# Reading a Nanobody Interface, One Replacement at a Time

A tyrosine in a strand is the landmark of this site: an aromatic ring with a polar hydroxyl, offering both a flat greasy face and a hydrogen-bonding group. Beside it in the site are a phenylalanine and a lysine from a helix. The protein that carries them is the target, an NADPH-dependent FMN reductase-like domain-containing protein from Eubacteriales; the sequence shown may be one domain of it. The binder is a nanobody, a single antibody domain that mostly uses three loops, CDR1 to CDR3, to touch its partner.

Every structure and every outcome described here is computed, not measured, so whether any of these designs really binds is unknown.

Target sequence: MSHKILIINGSPRRNGNTSIAVHWVQEGANSKGATVDILNLTSMKNVGNGCIGCRRCQNSDEYRCFINDDISQAVYAMTDYDVIVFAMPLYFGTVPAQMKSFMDRMYSHIKINNGHMANPKFENKAFVIIATTGAENSNGLPLLEEYMKDFALEFKTRLYSFVIPSCNADRNVLLEKIDVREQAEYFGEKLANI

Starting binder sequence: EVQLVESGGGLVQAGGSLRLFCAASGFTFSDYNMAWLRQAPGKRREWVALIETGGEIDYADSVKDRFTISRDNAKNTVSLQMNSLKPEDTAIYFCARLRNYTITLWGQGTQVTVSS

Residues are numbered sequentially along each chain, not by an antibody scheme. Each variant is built on the running best, the best-scoring design so far, and replaces it only by scoring above it.

## The Tips of CDR2 and CDR3

The starting design has no reliable modelled placement on the target, so the contacts of its residues cannot be read. The first variant combines two replacements in the binder, Leu50Ile in CDR2 and Arg99Lys in CDR3. Both are conservative: one greasy side chain for another, one positive charge for another. The pair is inferior by the score, and the starting design remains the running best. The variant has no dependable placement either, so the contacts offer no explanation.

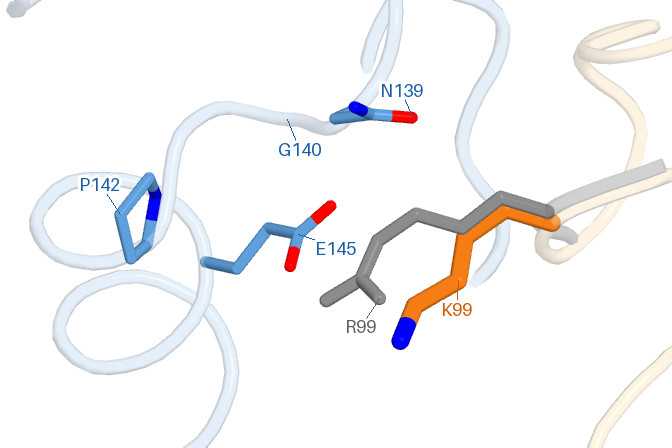
Binder replacement Arg99Lys near target residues Asn139, Gly140, Pro142 and Glu145, with the old side chain in gray, the new one in orange and the target in blue. Each close-up shows one of several predicted models, with close polar atoms joined by dashes; the text goes by what most predictions agree on, which may be fewer bonds.

Next comes Thr102His in CDR3, which exchanges a small polar side chain for a larger aromatic one that can carry charge. The old threonine's contacts are still unknown. Predicted affinity falls, and the running best is unchanged. With no trustworthy pose before or after, the cause stays open.

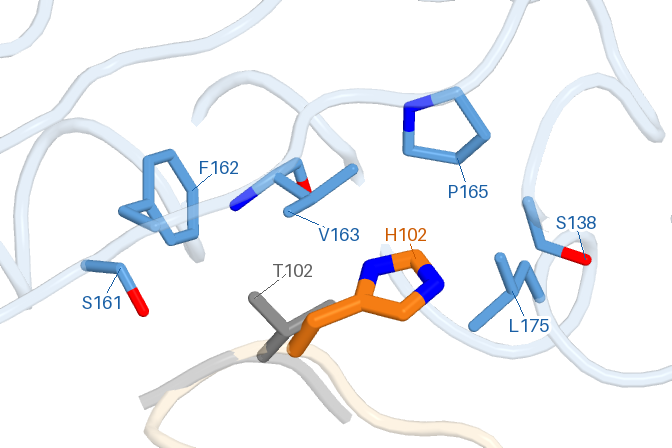
Binder replacement Thr102His near target residues Ser138, Ser161, Phe162, Val163, Pro165 and Leu175.

One position earlier, Tyr101Arg trades an aromatic ring for a long, positively charged chain. Here too the starting contacts cannot be read. The variant scores below the running best, which stands. Again the model settles on no clear placement, and the result goes unexplained.

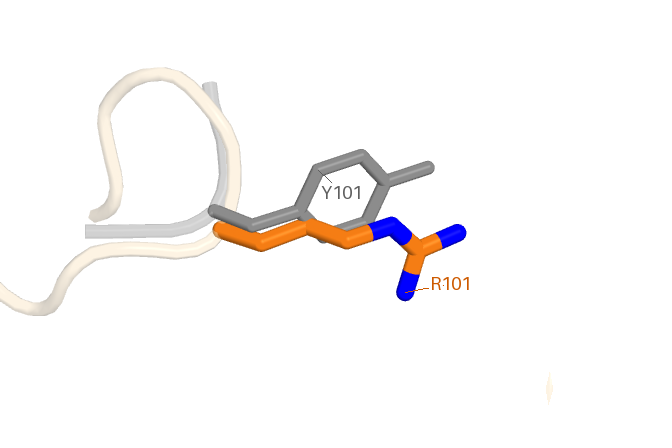
Binder replacement Tyr101Arg, with the old binder laid onto the new pose and no target residue close enough to be drawn.

The following variant pairs Glu56Arg in CDR2 with Ile103Phe in CDR3. One reverses a charge; the other turns a branched greasy side chain into an aromatic one. Neither old residue has a readable contact. This time the pair is superior by the score and becomes the running best. Phe103 now rests against the target's Gln183, while Arg56 makes no steady contact. The broader aromatic surface may help, but the two replacements are not separated.

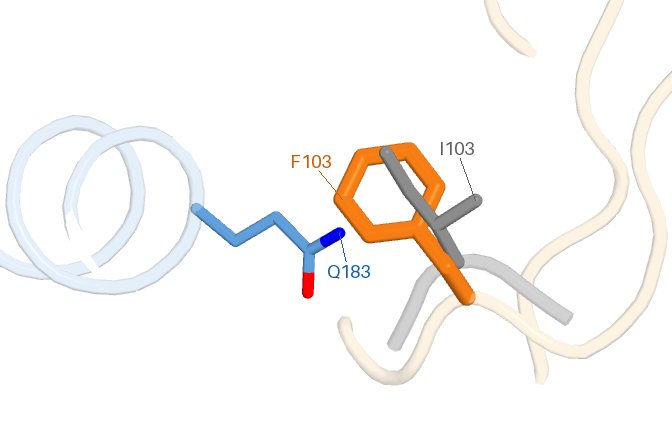
Binder replacement Ile103Phe near target residue Gln183.

## CDR3 Along the Strand

With a pose to read, Thr102 turns out to lie against the target's Val163 and to hydrogen-bond through its side chain to that residue's backbone. Thr102Asn puts a slightly larger amide there. The predicted effect is strongly negative, and the running best keeps its threonine. The confident placement disappears, so there are no new contacts to compare; perhaps the amide does not suit this arrangement of the loop.

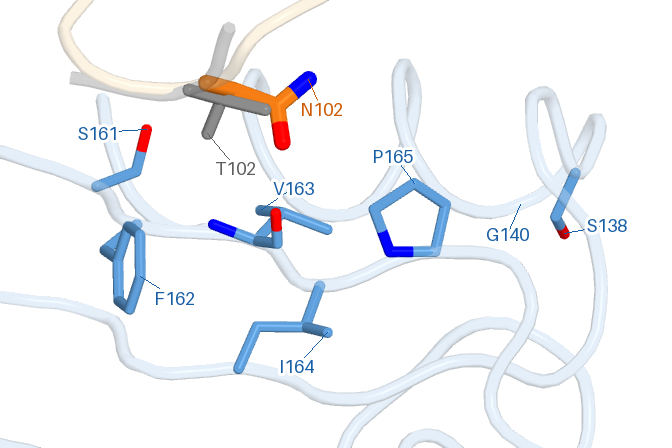
Binder replacement Thr102Asn near target residues Ser138, Gly140, Ser161, Phe162, Val163, Ile164 and Pro165.

Now the same Thr102Asn appears together with Tyr101Met. In the running best, Tyr101 packs against the target's Tyr160, Phe187 and Lys190, and its backbone hydrogen-bonds to the backbone of Ser161. Thr102 keeps the Val163 contacts just described. The combination is predicted to be highly advantageous, and it is carried forward. Met101 retains all of its predecessor's contacts, and Asn102 adds packing against Phe162 while still bonding to the Val163 backbone.

The pose also shifts. Binder Arg44 leaves the vicinity of the target's like-charged Arg181, and its packing on Glu182, for a salt bridge with Glu189. The backbone of Arg45 and the side chain of Trp47 gain hydrogen bonds to Tyr186, while Asp61 loses its salt bridge with Lys32. Since asparagine alone does badly, its value seems to depend on its neighbor; flexible methionine may let the loop settle differently.

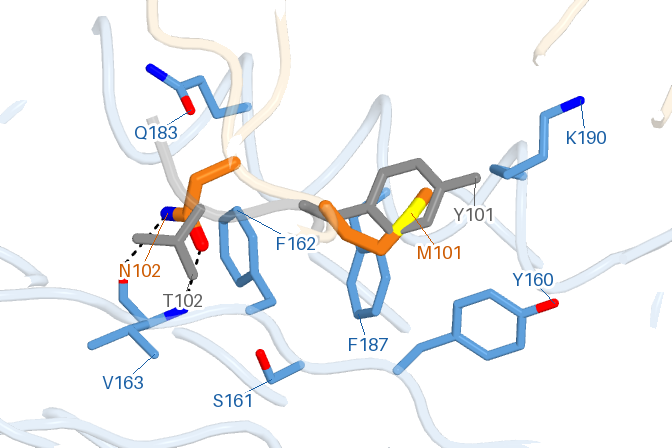
Binder replacements Tyr101Met and Thr102Asn near target residues Tyr160, Ser161, Phe162, Val163, Gln183, Phe187 and Lys190.

## CDR2 Beside Tyr160 and Arg158

Two CDR2 replacements come next, Glu52Arg and Arg56Leu. Glu52 packs on the target's Tyr160 and hydrogen-bonds to it. Arg56 also hydrogen-bonds to Tyr160 and lies along Arg158, despite the like charges. Together the changes are predicted to be severely damaging, and the running best holds. No confident pose survives. Losing the polar partners of Tyr160 is a plausible reason, though the pair does not show which loss matters more.

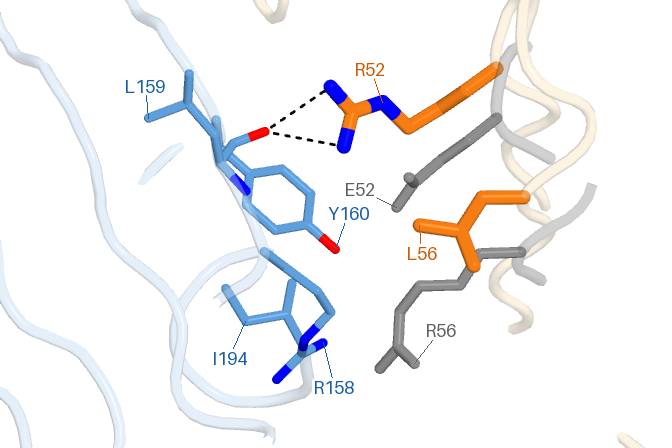
Binder replacements Glu52Arg and Arg56Leu near target residues Arg158, Leu159, Tyr160 and Ile194.

Arg56Ser tests that position by itself, with the arginine still holding the contacts to Arg158 and Tyr160. Serine stays polar but is far shorter and has no charge. By the score it is much inferior, so Arg56 remains. The modelled placement is lost once more, probably because the short side chain cannot replace the arginine's reach.

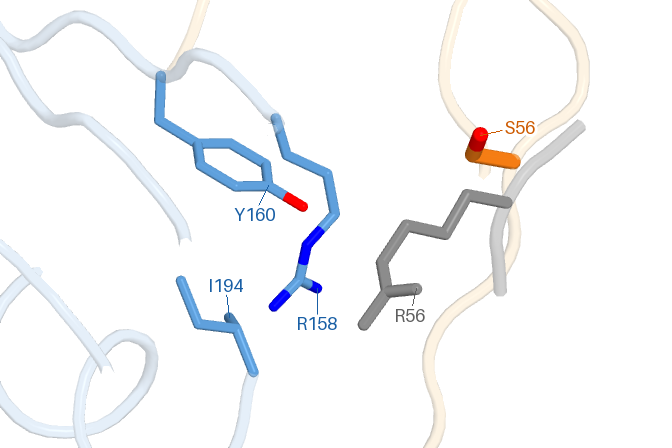
Binder replacement Arg56Ser near target residues Arg158, Tyr160 and Ile194.

At the edge of the same loop, Tyr59 only grazes the target's Asn193. Tyr59Asp removes the ring and introduces a negative charge. The variant scores above its parent and becomes the running best. Asp59 has no steady contact of its own, but Leu50 now packs on Lys190. A negative charge may sit more comfortably near that lysine than a loosely held ring does, though the contacts show this only indirectly.

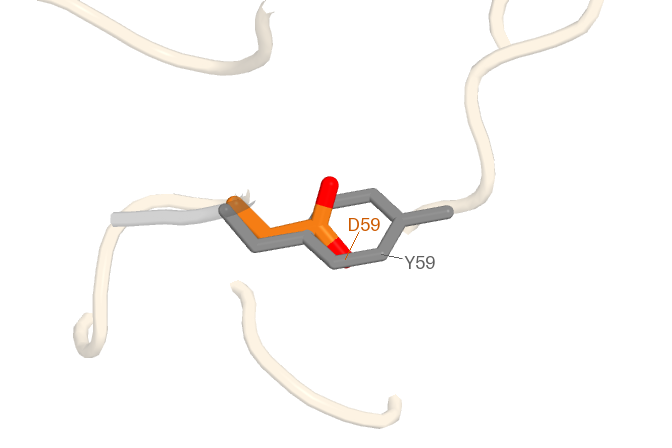
Binder replacement Tyr59Asp, with no target residue close enough to be drawn.

## Where the Loops Meet Lys190 and Ser161

The next variant joins Leu50Val in CDR2 to Asn100Ser in CDR3. Leu50 packs on the target's Lys190; Asn100 packs on Tyr160 and Ser161, and its side chain hydrogen-bonds to the Ser161 backbone. Predicted affinity falls sharply, and neither change is kept. The interface can no longer be placed with confidence. Both new side chains are smaller, which may cost contact, but their effects cannot be told apart.

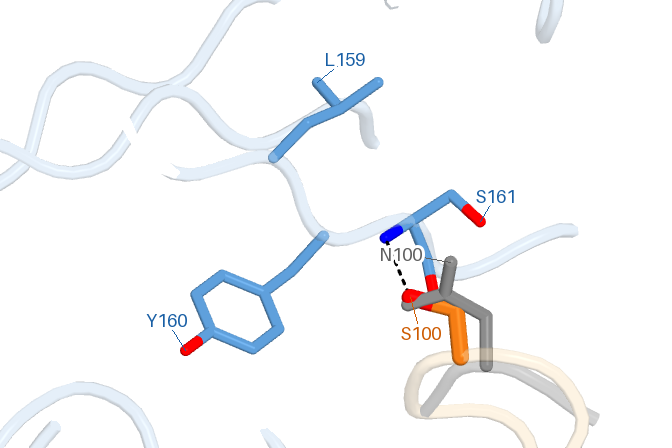
Binder replacement Asn100Ser near target residues Leu159, Tyr160 and Ser161.

Met101Tyr and Phe103Ile return two CDR3 positions to their starting residues. Met101 packs on Tyr160, Phe187 and Lys190 and pairs backbone to backbone with Ser161. Phe103 packs on Gln183 and Tyr186, and its backbone hydrogen-bonds to Gln183. The double replacement is far inferior by the score, and the running best is retained. It leaves no dependable pose. Loss of the aromatic surface at 103 may contribute, but the return of tyrosine at 101 is equally a suspect.

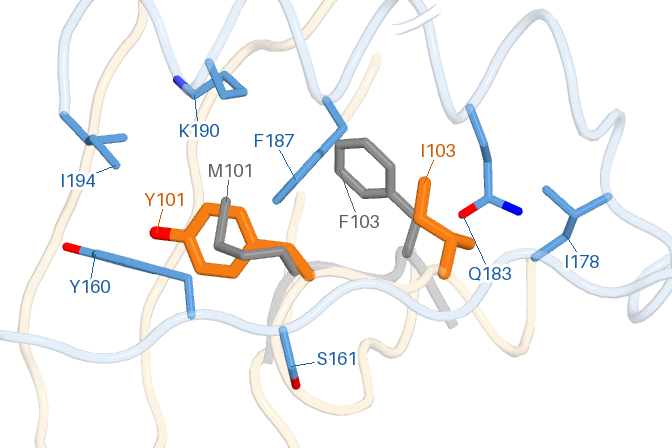
Binder replacements Met101Tyr and Phe103Ile near target residues Tyr160, Ser161, Ile178, Gln183, Phe187, Lys190 and Ile194.

Asp58Gln and Met101Val follow as a pair. Asp58 forms a salt bridge with the target's Lys190, and Met101 has the packing and backbone pairing already described. The predicted effect is again strongly negative, so both old residues stay. With the placement gone, the likeliest losses are the charge attraction at 58 and the longer greasy reach at 101, in unknown proportion.

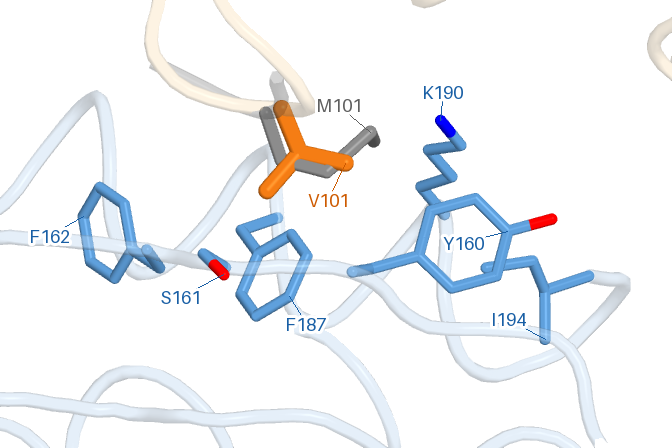
Binder replacement Met101Val near target residues Tyr160, Ser161, Phe162, Phe187, Lys190 and Ile194.

## Both Loops Around Tyr160

Another pair spans the two loops: Arg56Asp and Asn100Gly. Arg56 still lies along Arg158, but its side chain now hydrogen-bonds to the backbone of Ile194. Asn100 continues to touch Tyr160 and Ser161. The variant scores far below the running best and is set aside. No reliable contacts remain to be read. Glycine has no side chain with which to keep the Asn100 contacts, and aspartate is shorter than arginine; either could be responsible.

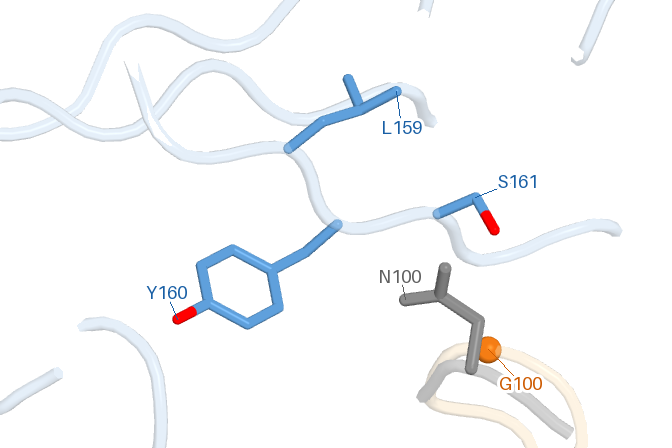
Binder replacement Asn100Gly near target residues Leu159, Tyr160 and Ser161.

Arg56Ile and Asn100Pro alter the same two positions, whose contacts are unchanged. Isoleucine is greasy and uncharged, and proline is rigid and lacks the amide side chain. This pair, too, is predicted to be badly damaging, and the running best does not move. The pose is lost, consistent with a need for polar side chains at one or both positions.

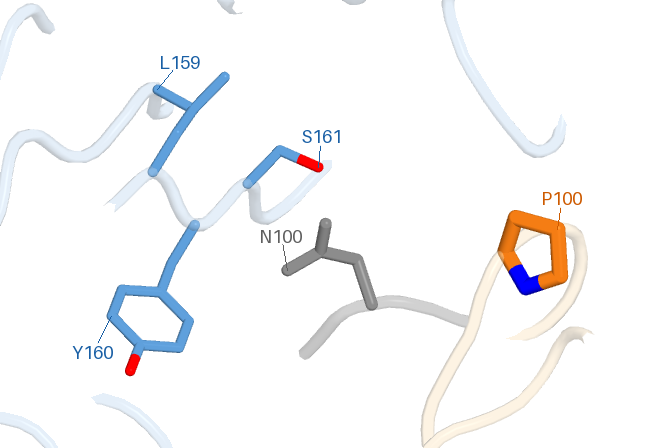
Binder replacement Asn100Pro near target residues Leu159, Tyr160 and Ser161, with the variant laid onto the earlier design's pose.

Asp58Ser isolates the position that forms the salt bridge with Lys190, putting a small neutral side chain in place of the charged one. It is superior by the score, and the running best now carries Ser58. Both the backbone and the side chain of serine hydrogen-bond to Lys190, and the backbone of Asp59 gains a hydrogen bond to Asn193. In exchange, Asn102 no longer packs on Val163 and Phe103 loses its backbone bond to Gln183. Hydrogen bonds may adequately replace the salt bridge here, though such mixed gains and losses do not fully explain the improvement.

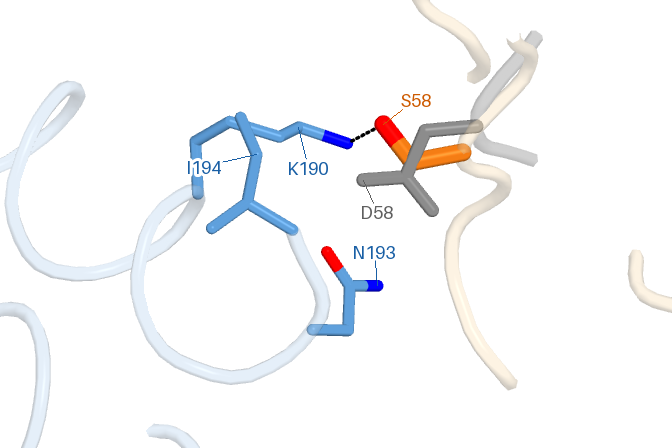
Binder replacement Asp58Ser near target residues Lys190, Asn193 and Ile194.

Arg56Glu and Asn102Thr are introduced together. Arg56 lies along Arg158 and bonds to the Ile194 backbone; Asn102 packs on Phe162 and bonds to the Val163 backbone. The outcome is far inferior, and the running best survives. Glu56 finds no steady contact, even with a positively charged arginine nearby. Thr102 keeps the Val163 backbone bond and packs on Val163 instead of Phe162. Asn100 gains a bond to the Leu159 backbone, but Arg44 no longer packs on Tyr186, Trp47 loses its bond to that residue's backbone, and Glu52 loses its bond to Tyr160. These wider losses plausibly outweigh the gain.

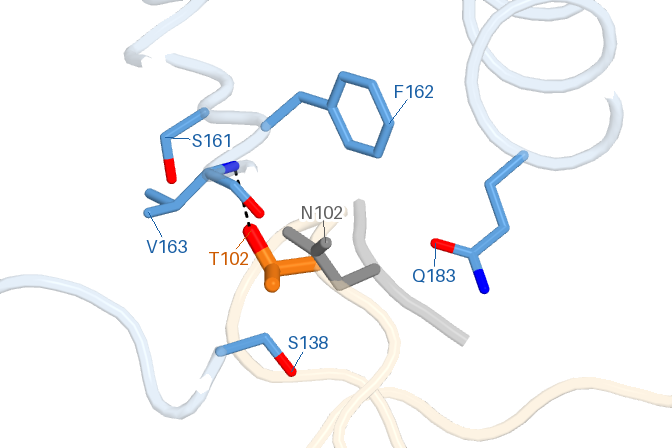
Binder replacement Asn102Thr near target residues Ser138, Ser161, Phe162, Val163 and Gln183.

The overall best is therefore the Asp58Ser variant, which scores far above the starting design and has a confident predicted interface. It carries Arg56, Ser58, Asp59, Met101, Asn102 and Phe103.

Best binder sequence: EVQLVESGGGLVQAGGSLRLFCAASGFTFSDYNMAWLRQAPGKRREWVALIETGGRISDADSVKDRFTISRDNAKNTVSLQMNSLKPEDTAIYFCARLRNMNFTLWGQGTQVTVSS

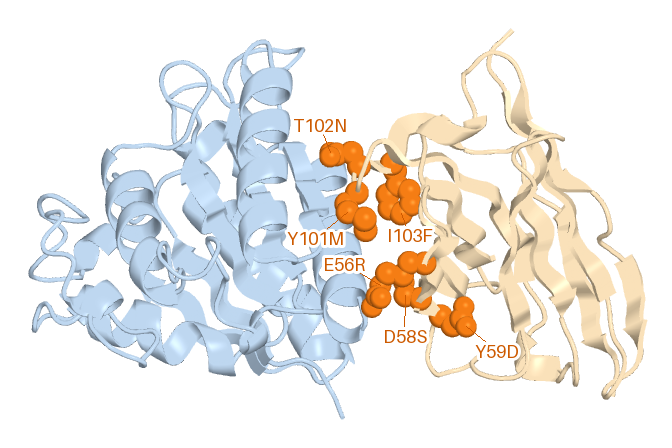
The whole complex, with the target in pale blue, the binder in pale orange and the side chains that differ from the start as orange spheres.

## What This Target Wants From a Binder

The predictions favor a CDR3 that follows the strand from Tyr160 to Val163. Position 100 appears to want asparagine: serine, glycine and proline all coincide with large losses, though always beside another change. Position 101 favors a flexible, greasy methionine, and 102 favors asparagine once that methionine is present; with Tyr101, asparagine fares badly. An aromatic side chain at 103 looks useful against Tyr186, but it is never tested alone.

In CDR2, a long, positively charged arginine at 56 is the clearest requirement. Serine alone is heavily penalized, and leucine, isoleucine, aspartate and glutamate fail in combinations. Glu52 and Leu50 make sensible contacts with Tyr160 and Lys190, but their own contributions remain unproven. Position 58 favors a small hydrogen-bonding serine over a charge, and position 59 favors aspartate over a loosely placed tyrosine.

Around these loops, Arg44 pairs with Glu189, Arg99 with Glu145, and Trp47 packs on Tyr186 and Lys190. The predictions advise against shortening Arg56, and suggest caution about trimming Asn100 or judging position 102 apart from its neighbor.